# Reviewing minibinder swaps against RutC

The target is RutC, a putative aminoacrylate peracid reductase, and the sequence used may be one domain of it. The site is largely helical, with exposed hydrophobic side chains among acidic and basic ones. The binder has 88 residues. All structures and effects on binding here come from computation, not experiment.

Target sequence: MNNFAQPLARYAAWRRAGDYVFLSGVIAVDPQAGKIVKGYGDIPSEAAQQIGQTGEFSTDYKEGPILAQSWYVLNSIQRTVESAGGQMSDVFKLVQYFKNLDHFPLYSRVRKQFFPGDPPVSTVVEVSGMLPSSDILIEVEATLWLPLR

Starting binder: NEEEEDDEFLKALRAYRRSGSPEAKRLARRLARILLRARKRAKAMGRKLYSFEVDADEDEIAFYAQFMSPEDAEEFRRVLARLQELAQ

Computed backbone of the complex, before any changes:
């Protein structure tokens, strides 16, 4: 259950408590390659174009890392939610941790693609760092309301 | 350069400023002035405003308000809410 791909630490991807499902915090690490998502080249090209890749090197270098990590994290949450039997509209709360809070508007652009309309209830904070590396720019923790049946 | 960066930051307002109704044009100009003051204040604090979207939610509004006077923040919310109504 907890080891679909081996995480950097041994813990469950999600755990149920009654009608609530709590996901572990998600970071932008490809568990099979063991690599941190560093930019648009580390996600599908269609996704990169959809979230803001311009083809202009300076812009894509500056914005690509946070946009790509945001997409990877939210895509990973979506896949986990689906594997638990839910859909993204079942996510009722997000806690969002940033290495640099100035990245929030860029992340928010991506978040709107995964949560059209009103977002889940939300916590957004800046932290001095996230495991396992200073290259991690964002971590997102989702909680679902997902009654059994 | 800074002018090009300001234009990119305000990109979401461009259509309203160029081809909106008279009210939408007026609101977009007011938003642009508030947002540019906020961007200048953010820069003075070593902070960066990467982008703005008209469909900004409460988290985004709270983020921009960090760089606004209380008066600008109040006007920002009111003008943005009205522009969002017109965009529907």
């Amino acid at each position: 259950m907890n080891n679909f791909a081996q995480p950097l630490a041994r813990y469950a991807a999600w755990r149920r408590a009654g009608d609530y499902v709590f996901l572990s915090g998600v970071i932008a690490v490809d568990p099979q390659a063991g690599k941190i998502v560093k930019g648009y080249g580390d996600i599908p090209s269609e996704a990169a174009q959809q979230i803001g890749q311009t083809g202009e090197f300076s812009t894509d270098y500056k914005e690509g890392p946070i946009l790509a990590q945001s997409w990877y994290v939210l895509n990973s949450i979506q896949r986990t939610v689906e594997s638990a039997g839910g859909q993204m509209s079942d996510v009722f709360k997000l806690v969002q941790y940033f290495k640099n809070l100035d990245h929030f508007p860029l992340y928010s652009r991506v978040r709107k693609q995964f949560f059209p309309g009103d977002p889940p209830v939300s916590t957004v904070v800046e932290v001095s760092g996230m495991l396992p590396s200073s290259d991690i720019l964002i971590e997102v923790e989702a909680t679902l309301w997902l009654p059994l049946r | 350069n800074e002018e090009e960066e300001d234009d990119e930051f305000l990109k979401a307002l461009r259509a309203y400023r160029r081809s909106g109704s008279p009210e939408a044009k007026r609101l977009a100009r007011r938003l642009a002035r508030i947002l540019l003051r906020a961007r200048k204040r953010a820069k003075a604090m070593g902070r960066k405003l990467y982008s703005f979207e008209v469909d900004a939610d409460e988290d985004e509004i709270a983020f921009y308000a960090q760089f606004m006077s209380p008066e600008d923040a109040e006007e920002f919310r009111r003008v943005l809410a009205r522009l969002q109504e017109l965009a529907q």

Every swap is on the binder and is judged against the baseline, the best design so far.

## Y64→K

Y64, in the binder's third helix, only grazes target P105. Predicted binding is sharply reduced. Lysine keeps no stable contact, and binder D55 stops packing against target K112. So little lost contact hardly explains the drop; the ring may help support the binder's fold.

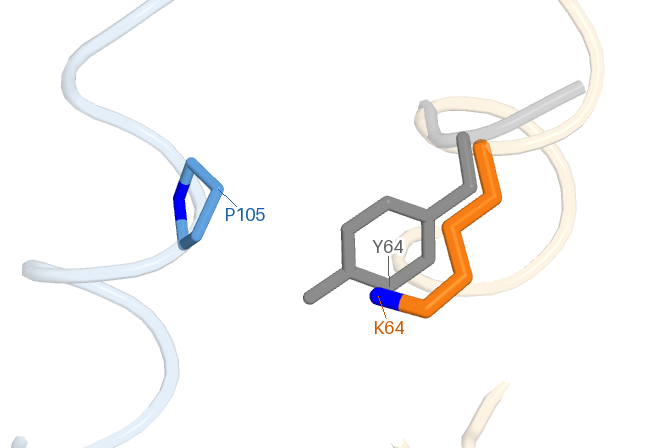
Y64→K beside target P105, with the old side chain gray, the new one orange and target residues blue. Dashes in these pictures mark polar contacts in a single prediction; the discussion ignores those that don't recur across predictions.

## D57→F

Binder loop residue D57 forms a salt bridge with target R111. With phenylalanine, predicted binding is greatly reduced, and the complex cannot be placed with confidence. A bulky, nonpolar ring probably fits poorly beside this charged patch.

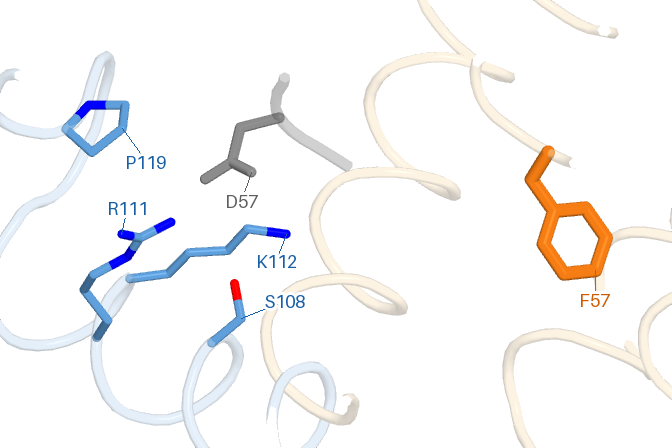
D57→F laid onto the baseline pose, near target S108, R111, K112 and P119.

## F63→Y

F63, in the binder's third helix, lies against target L101, D102, F104 and P105. The swap reduces predicted binding. Tyrosine hydrogen-bonds to D102 but loses L101, suggesting that a hydroxyl disturbs the ring's fit on this mostly hydrophobic surface.

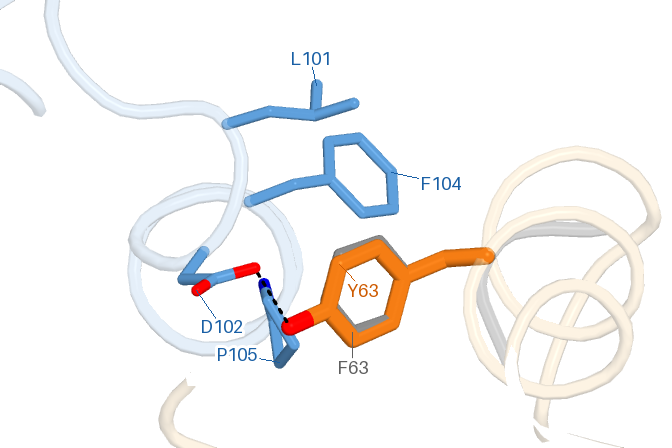
F63→Y with target L101, D102, F104 and P105.

## E53→S / D57→E / E60→K

In the binder's loop, E53 brushes target R109 and D57 pairs with target R111. E60, in the third helix, packs against target F104 and S108, hydrogen-bonds to S108 and forms a salt bridge with target K112.

Predicted binding is reduced. S53 has no lasting contact, E57 keeps its salt bridge and K60 retains only F104. Binder D55 also loses its polar links to K112. Charge reversal at 60 is a plausible cause, though this design cannot separate the swaps.

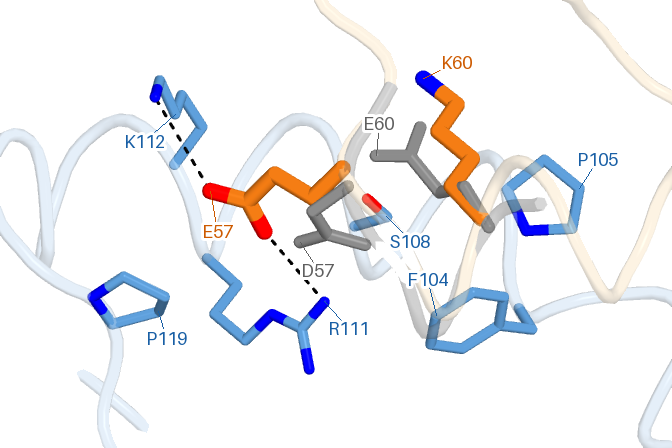
E60→K and D57→E near target F104, S108, R111 and K112.

## E60→K

This design changes only E60, the partner of target F104, S108 and K112. Predicted binding is sharply reduced, and no reliable pose emerges. Lysine likely turns attraction to K112 into repulsion. Why the preceding triple swap suffers less is unclear.

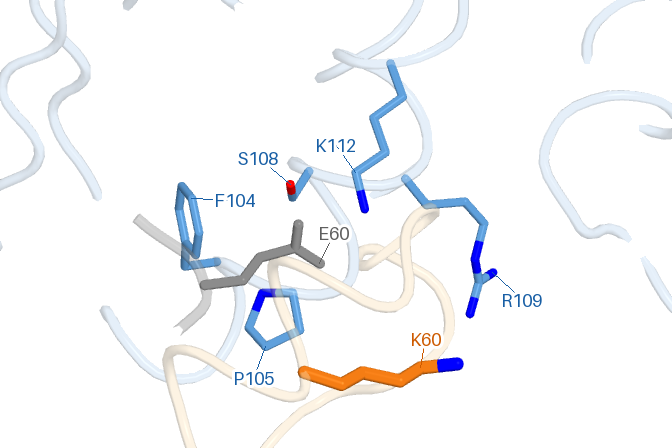
E60→K laid onto the baseline pose, near target F104, S108, R109 and K112.

## R47→K / Y50→F / D55→A

All three sit in the binder's loop. R47 packs and pairs with target D102, while Y50 rests on target E63, D102, H103 and L106. D55 holds target K112 through packing, a salt bridge and a backbone hydrogen bond.

Predicted binding is essentially unchanged, and the baseline stays. K47 and F50 preserve their contacts, while A55 keeps only the backbone bond. A positive charge at 47 and a ring at 50 appear sufficient, though new target contacts from binder E8 and K11 may offset losses.

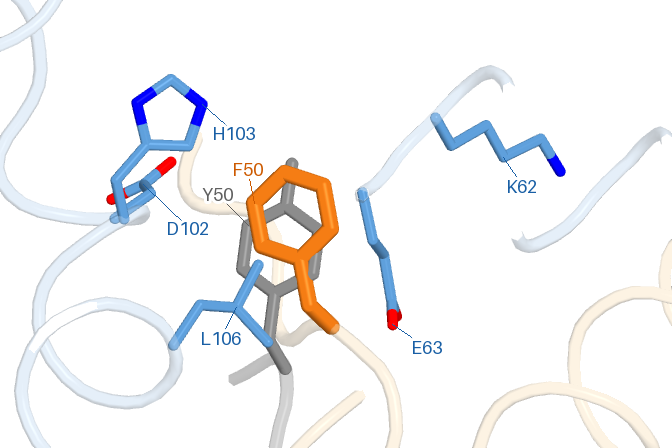
Y50→F among target K62, E63, D102, H103 and L106.

## Q66→K

Q66, in the binder's third helix, just reaches target L101. The swap leaves predicted binding about the same and is not kept. Lysine finds no stable partner, as suits a peripheral position. Binder D57 loses its salt bridge to target R111, hinting that this pair is dispensable.

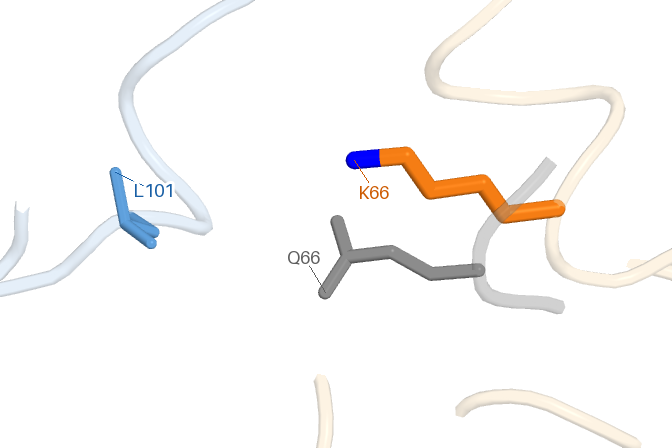
Q66→K near target L101.

## K11→S

K11, in the binder's first helix, has no persistent target contact. Predicted binding is effectively unchanged. Serine makes none either, so there is probably little to gain or lose, and K11 stays.

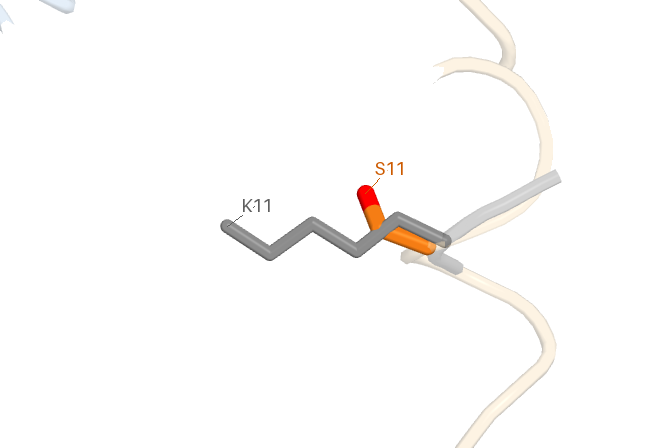
K11→S, with no target residue close enough to draw.

## R47→N / S51→N / D55→Q

In the binder's loop, R47 pairs with target D102 and D55 with target K112, while S51 skims target P105, L106 and R109. Together the swaps greatly reduce predicted binding.

N47 packs against and hydrogen-bonds to D102, N51 makes a backbone bond to R109, and Q55 keeps the one to K112. Both salt bridges disappear. Since alanine at 55 is tolerated in an earlier combination, suspicion falls more on 47 or 51.

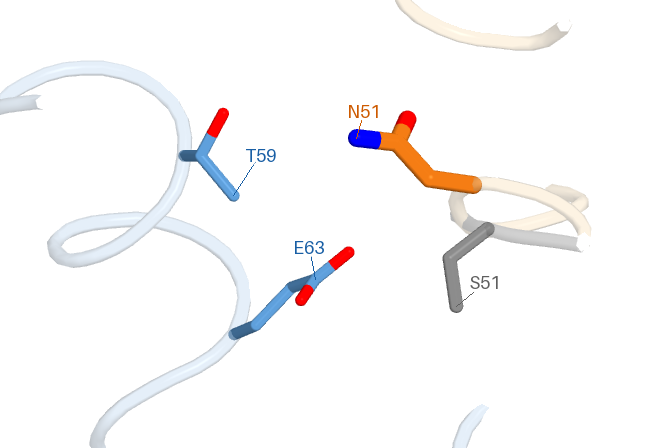
S51→N near target T59 and E63, with the old binder laid onto the new pose.

## N1→S / D6→H / F63→W

N1 and D6, at the binder's N-terminal end, make no regular target contact; F63 covers target L101, D102, F104 and P105. Predicted binding holds roughly level, so none is adopted. S1 and H6 remain unengaged, and tryptophan keeps all four partners. The patch seems to have room for a larger ring.

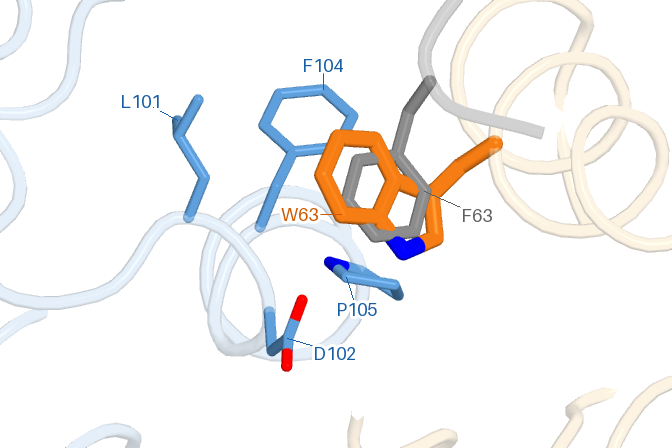
F63→W against target L101, D102, F104 and P105.

## K48→T

Binder loop residue K48 makes a backbone hydrogen bond to target D102, with its positive charge close to target K62. Predicted binding is improved, and this design becomes the baseline.

Threonine keeps the backbone bond without the like-charge pairing. Binder Y50 gains a hydrogen bond to target H103, and binder S51 bonds to target E63, while binder D57 gives up target R111. Relief of repulsion may contribute, as may the way a short, branched side chain shapes the loop.

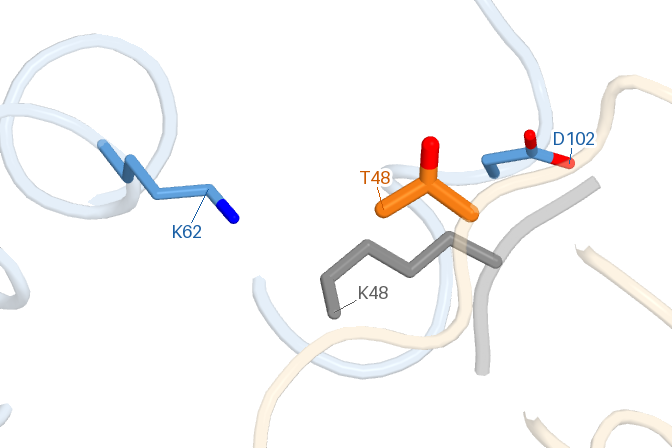
K48→T with target K62 and D102.

## R47→I / Y50→R / E60→K

Binder R47 pairs with target D102, Y50 lies across target E63, D102, H103 and L106, and E60 engages target S108 and K112. Predicted binding is heavily reduced, leaving the binder without a dependable placement. E60→K is damaging alone on the starting design and may be enough, so the other swaps cannot be judged.

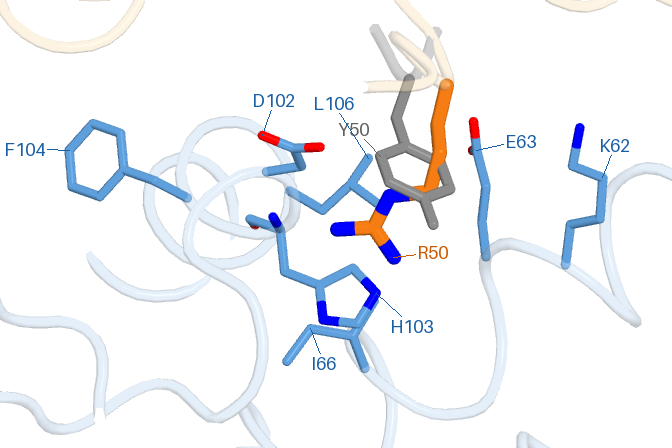
Y50→R laid onto the baseline pose, near target E63, D102, H103 and L106.

## D57→N

In this baseline, binder D57 simply packs against target K112. Predicted binding is practically unchanged, and aspartate stays. Asparagine packs the same way, suggesting that a small polar residue serves here with or without charge.

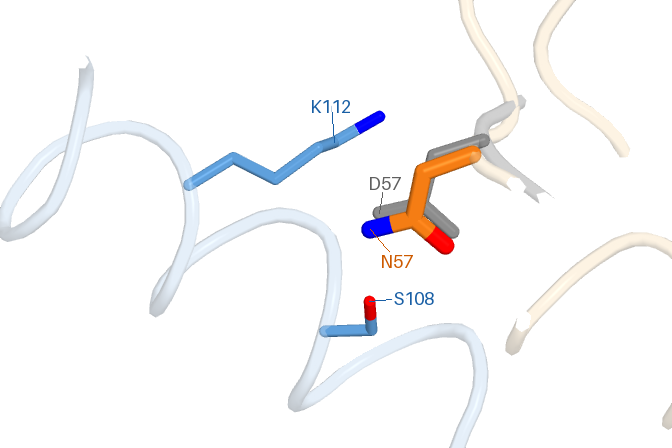
D57→N near target S108 and K112.

## R47→M / S51→T / E60→D

Binder R47 pairs with target D102, S51 hydrogen-bonds to target E63 and R109, and E60 packs against and bonds to target S108 while pairing with K112. The combination reduces predicted binding.

M47 packs against target L101 and D102 without a salt bridge. T51 trades its E63 bonds for packing on target P105 and L106, and still bonds to R109. D60 keeps its polar links but loses the packing. Any of these losses could contribute.

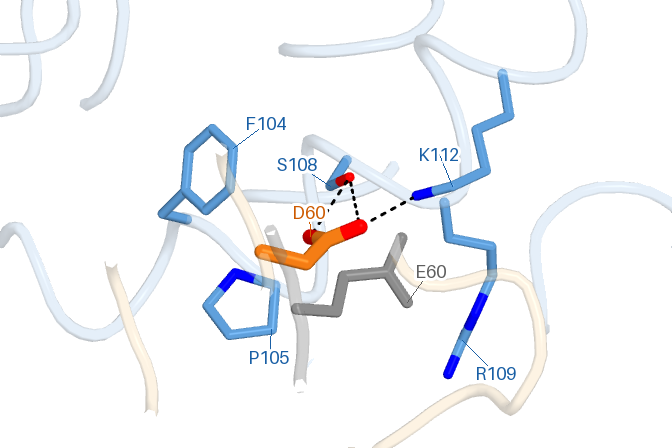
E60→D near target F104, S108, R109 and K112.

## T48→N

Binder T48 contacts target D102 through a backbone hydrogen bond. With asparagine, predicted binding is reduced. That bond survives, but binder S51 loses its backbone bond to target R109. Both side chains are neutral, so threonine's shape probably matters beyond its lack of charge.

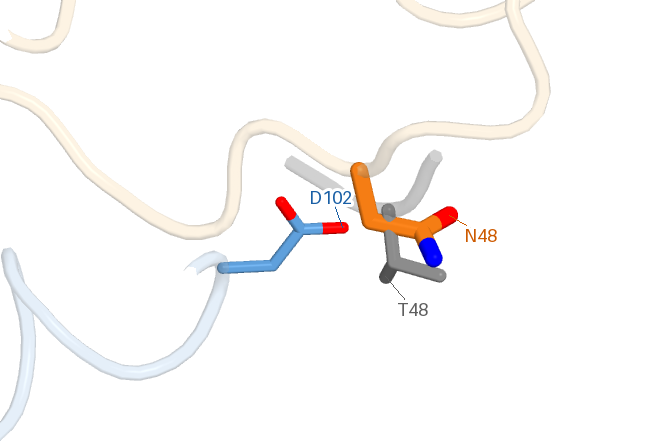
T48→N beside target D102.

## E8→A / T48→R / E53→P

E8, in the binder's first helix, hydrogen-bonds to target T59 and lies near the similarly charged target E56. In the loop, T48 bonds to target D102 and E53 packs against target R109.

Predicted binding is reduced. A8 and P53 barely reach those partners, while R48 keeps the backbone bond. Restoring a long, positive side chain at 48 may hurt, but so may the two weakened contacts.

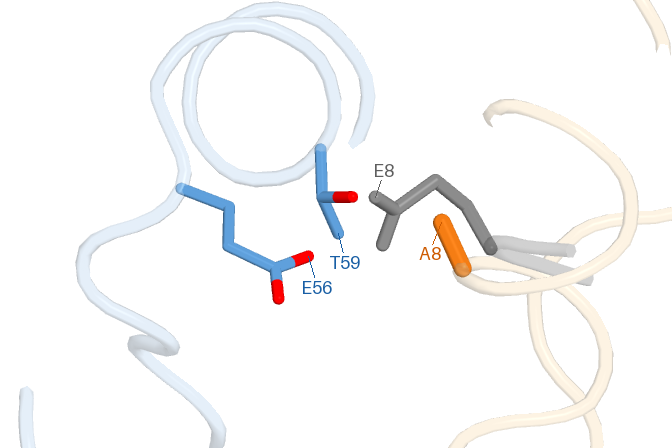
E8→A near target E56 and T59.

## R47→M

Here the only change is to binder R47, which packs and forms a salt bridge with target D102. Predicted binding is sharply reduced. Methionine keeps the packing alone, and hydrogen bonds from binder Y50 to target H103 and binder E60 to target S108 vanish. The positive charge likely anchors the loop, consistent with lysine being tolerated earlier.

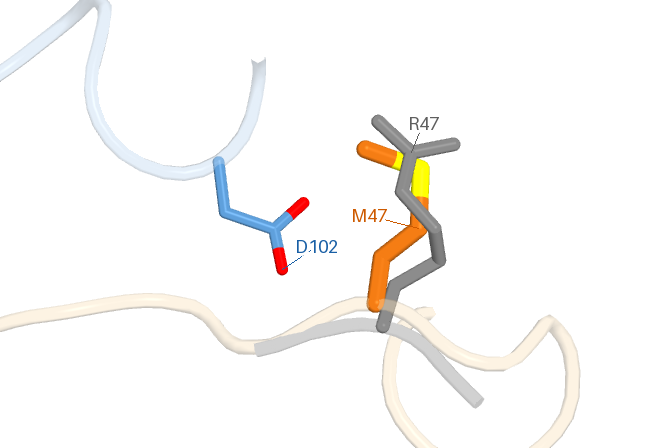
R47→M beside target D102.

## R30→E / D57→N / F63→W

R30, in the binder's second helix, has no stable target contact. D57 rests against target K112, and F63 against target L101, D102, F104 and P105. The three swaps improve predicted binding and enter the baseline.

E30 stays off the interface, and N57 and W63 keep the same partners, so the contacts do not explain the gain. D57→N alone and F63→W in another combination make no clear difference. Broader ring coverage or altered overall charge might help, but no single swap can take the credit.

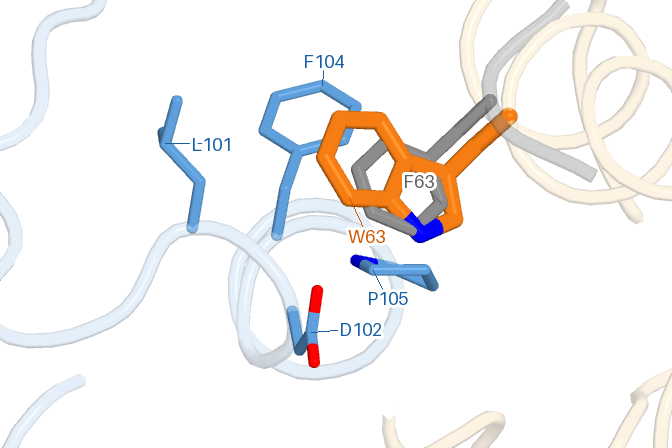
F63→W over target L101, D102, F104 and P105.

## E60→D

Binder E60 packs against and hydrogen-bonds to target S108 and pairs with target K112. Shortening it greatly reduces predicted binding. Aspartate keeps both polar links but loses the packing, and binder Y50 loses its packing against target E63. The shorter reach may pull the binder out of position, and aspartate is also less favorable in helices.

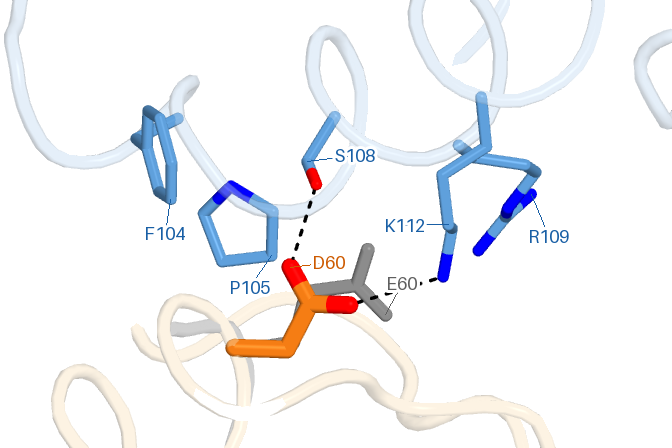
E60→D with target F104, P105, S108, R109 and K112.

## What RutC wants from a binder

The best design carries R30→E / K48→T / D57→N / F63→W, and its predicted binding is greatly improved over the start, with a confidently modelled interface.

Final binder: NEEEEDDEFLKALRAYRRSGSPEAKRLARELARILLRARKRAKAMGRTLYSFEVDANEDEIAWYAQFMSPEDAEEFRRVLARLQELAQ

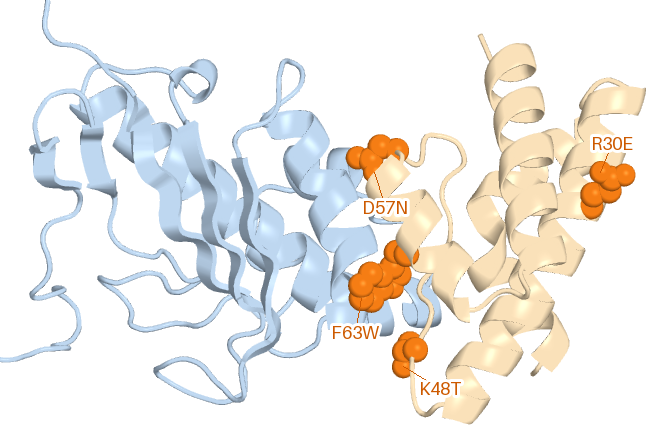
The final complex, with the target pale blue, the binder pale orange and changed side chains as orange spheres.

The predictions favor a positive residue at binder position 47, facing target D102, and glutamate at 60, reaching target S108 and K112. Between them, they favor an aromatic ring at 50 against target H103 and L106, and tryptophan or phenylalanine at 63 over target L101, F104 and P105. Threonine is the preferred residue tested at 48, a small polar residue suits 57, and Y64 is worth keeping despite its modest contact.

They argue against removing the charge at 47, shortening the side chain or reversing the charge at 60, and placing phenylalanine at 57, tyrosine at 63 or lysine at 64. Binder positions 11 and 66 appear more forgiving, on one swap each.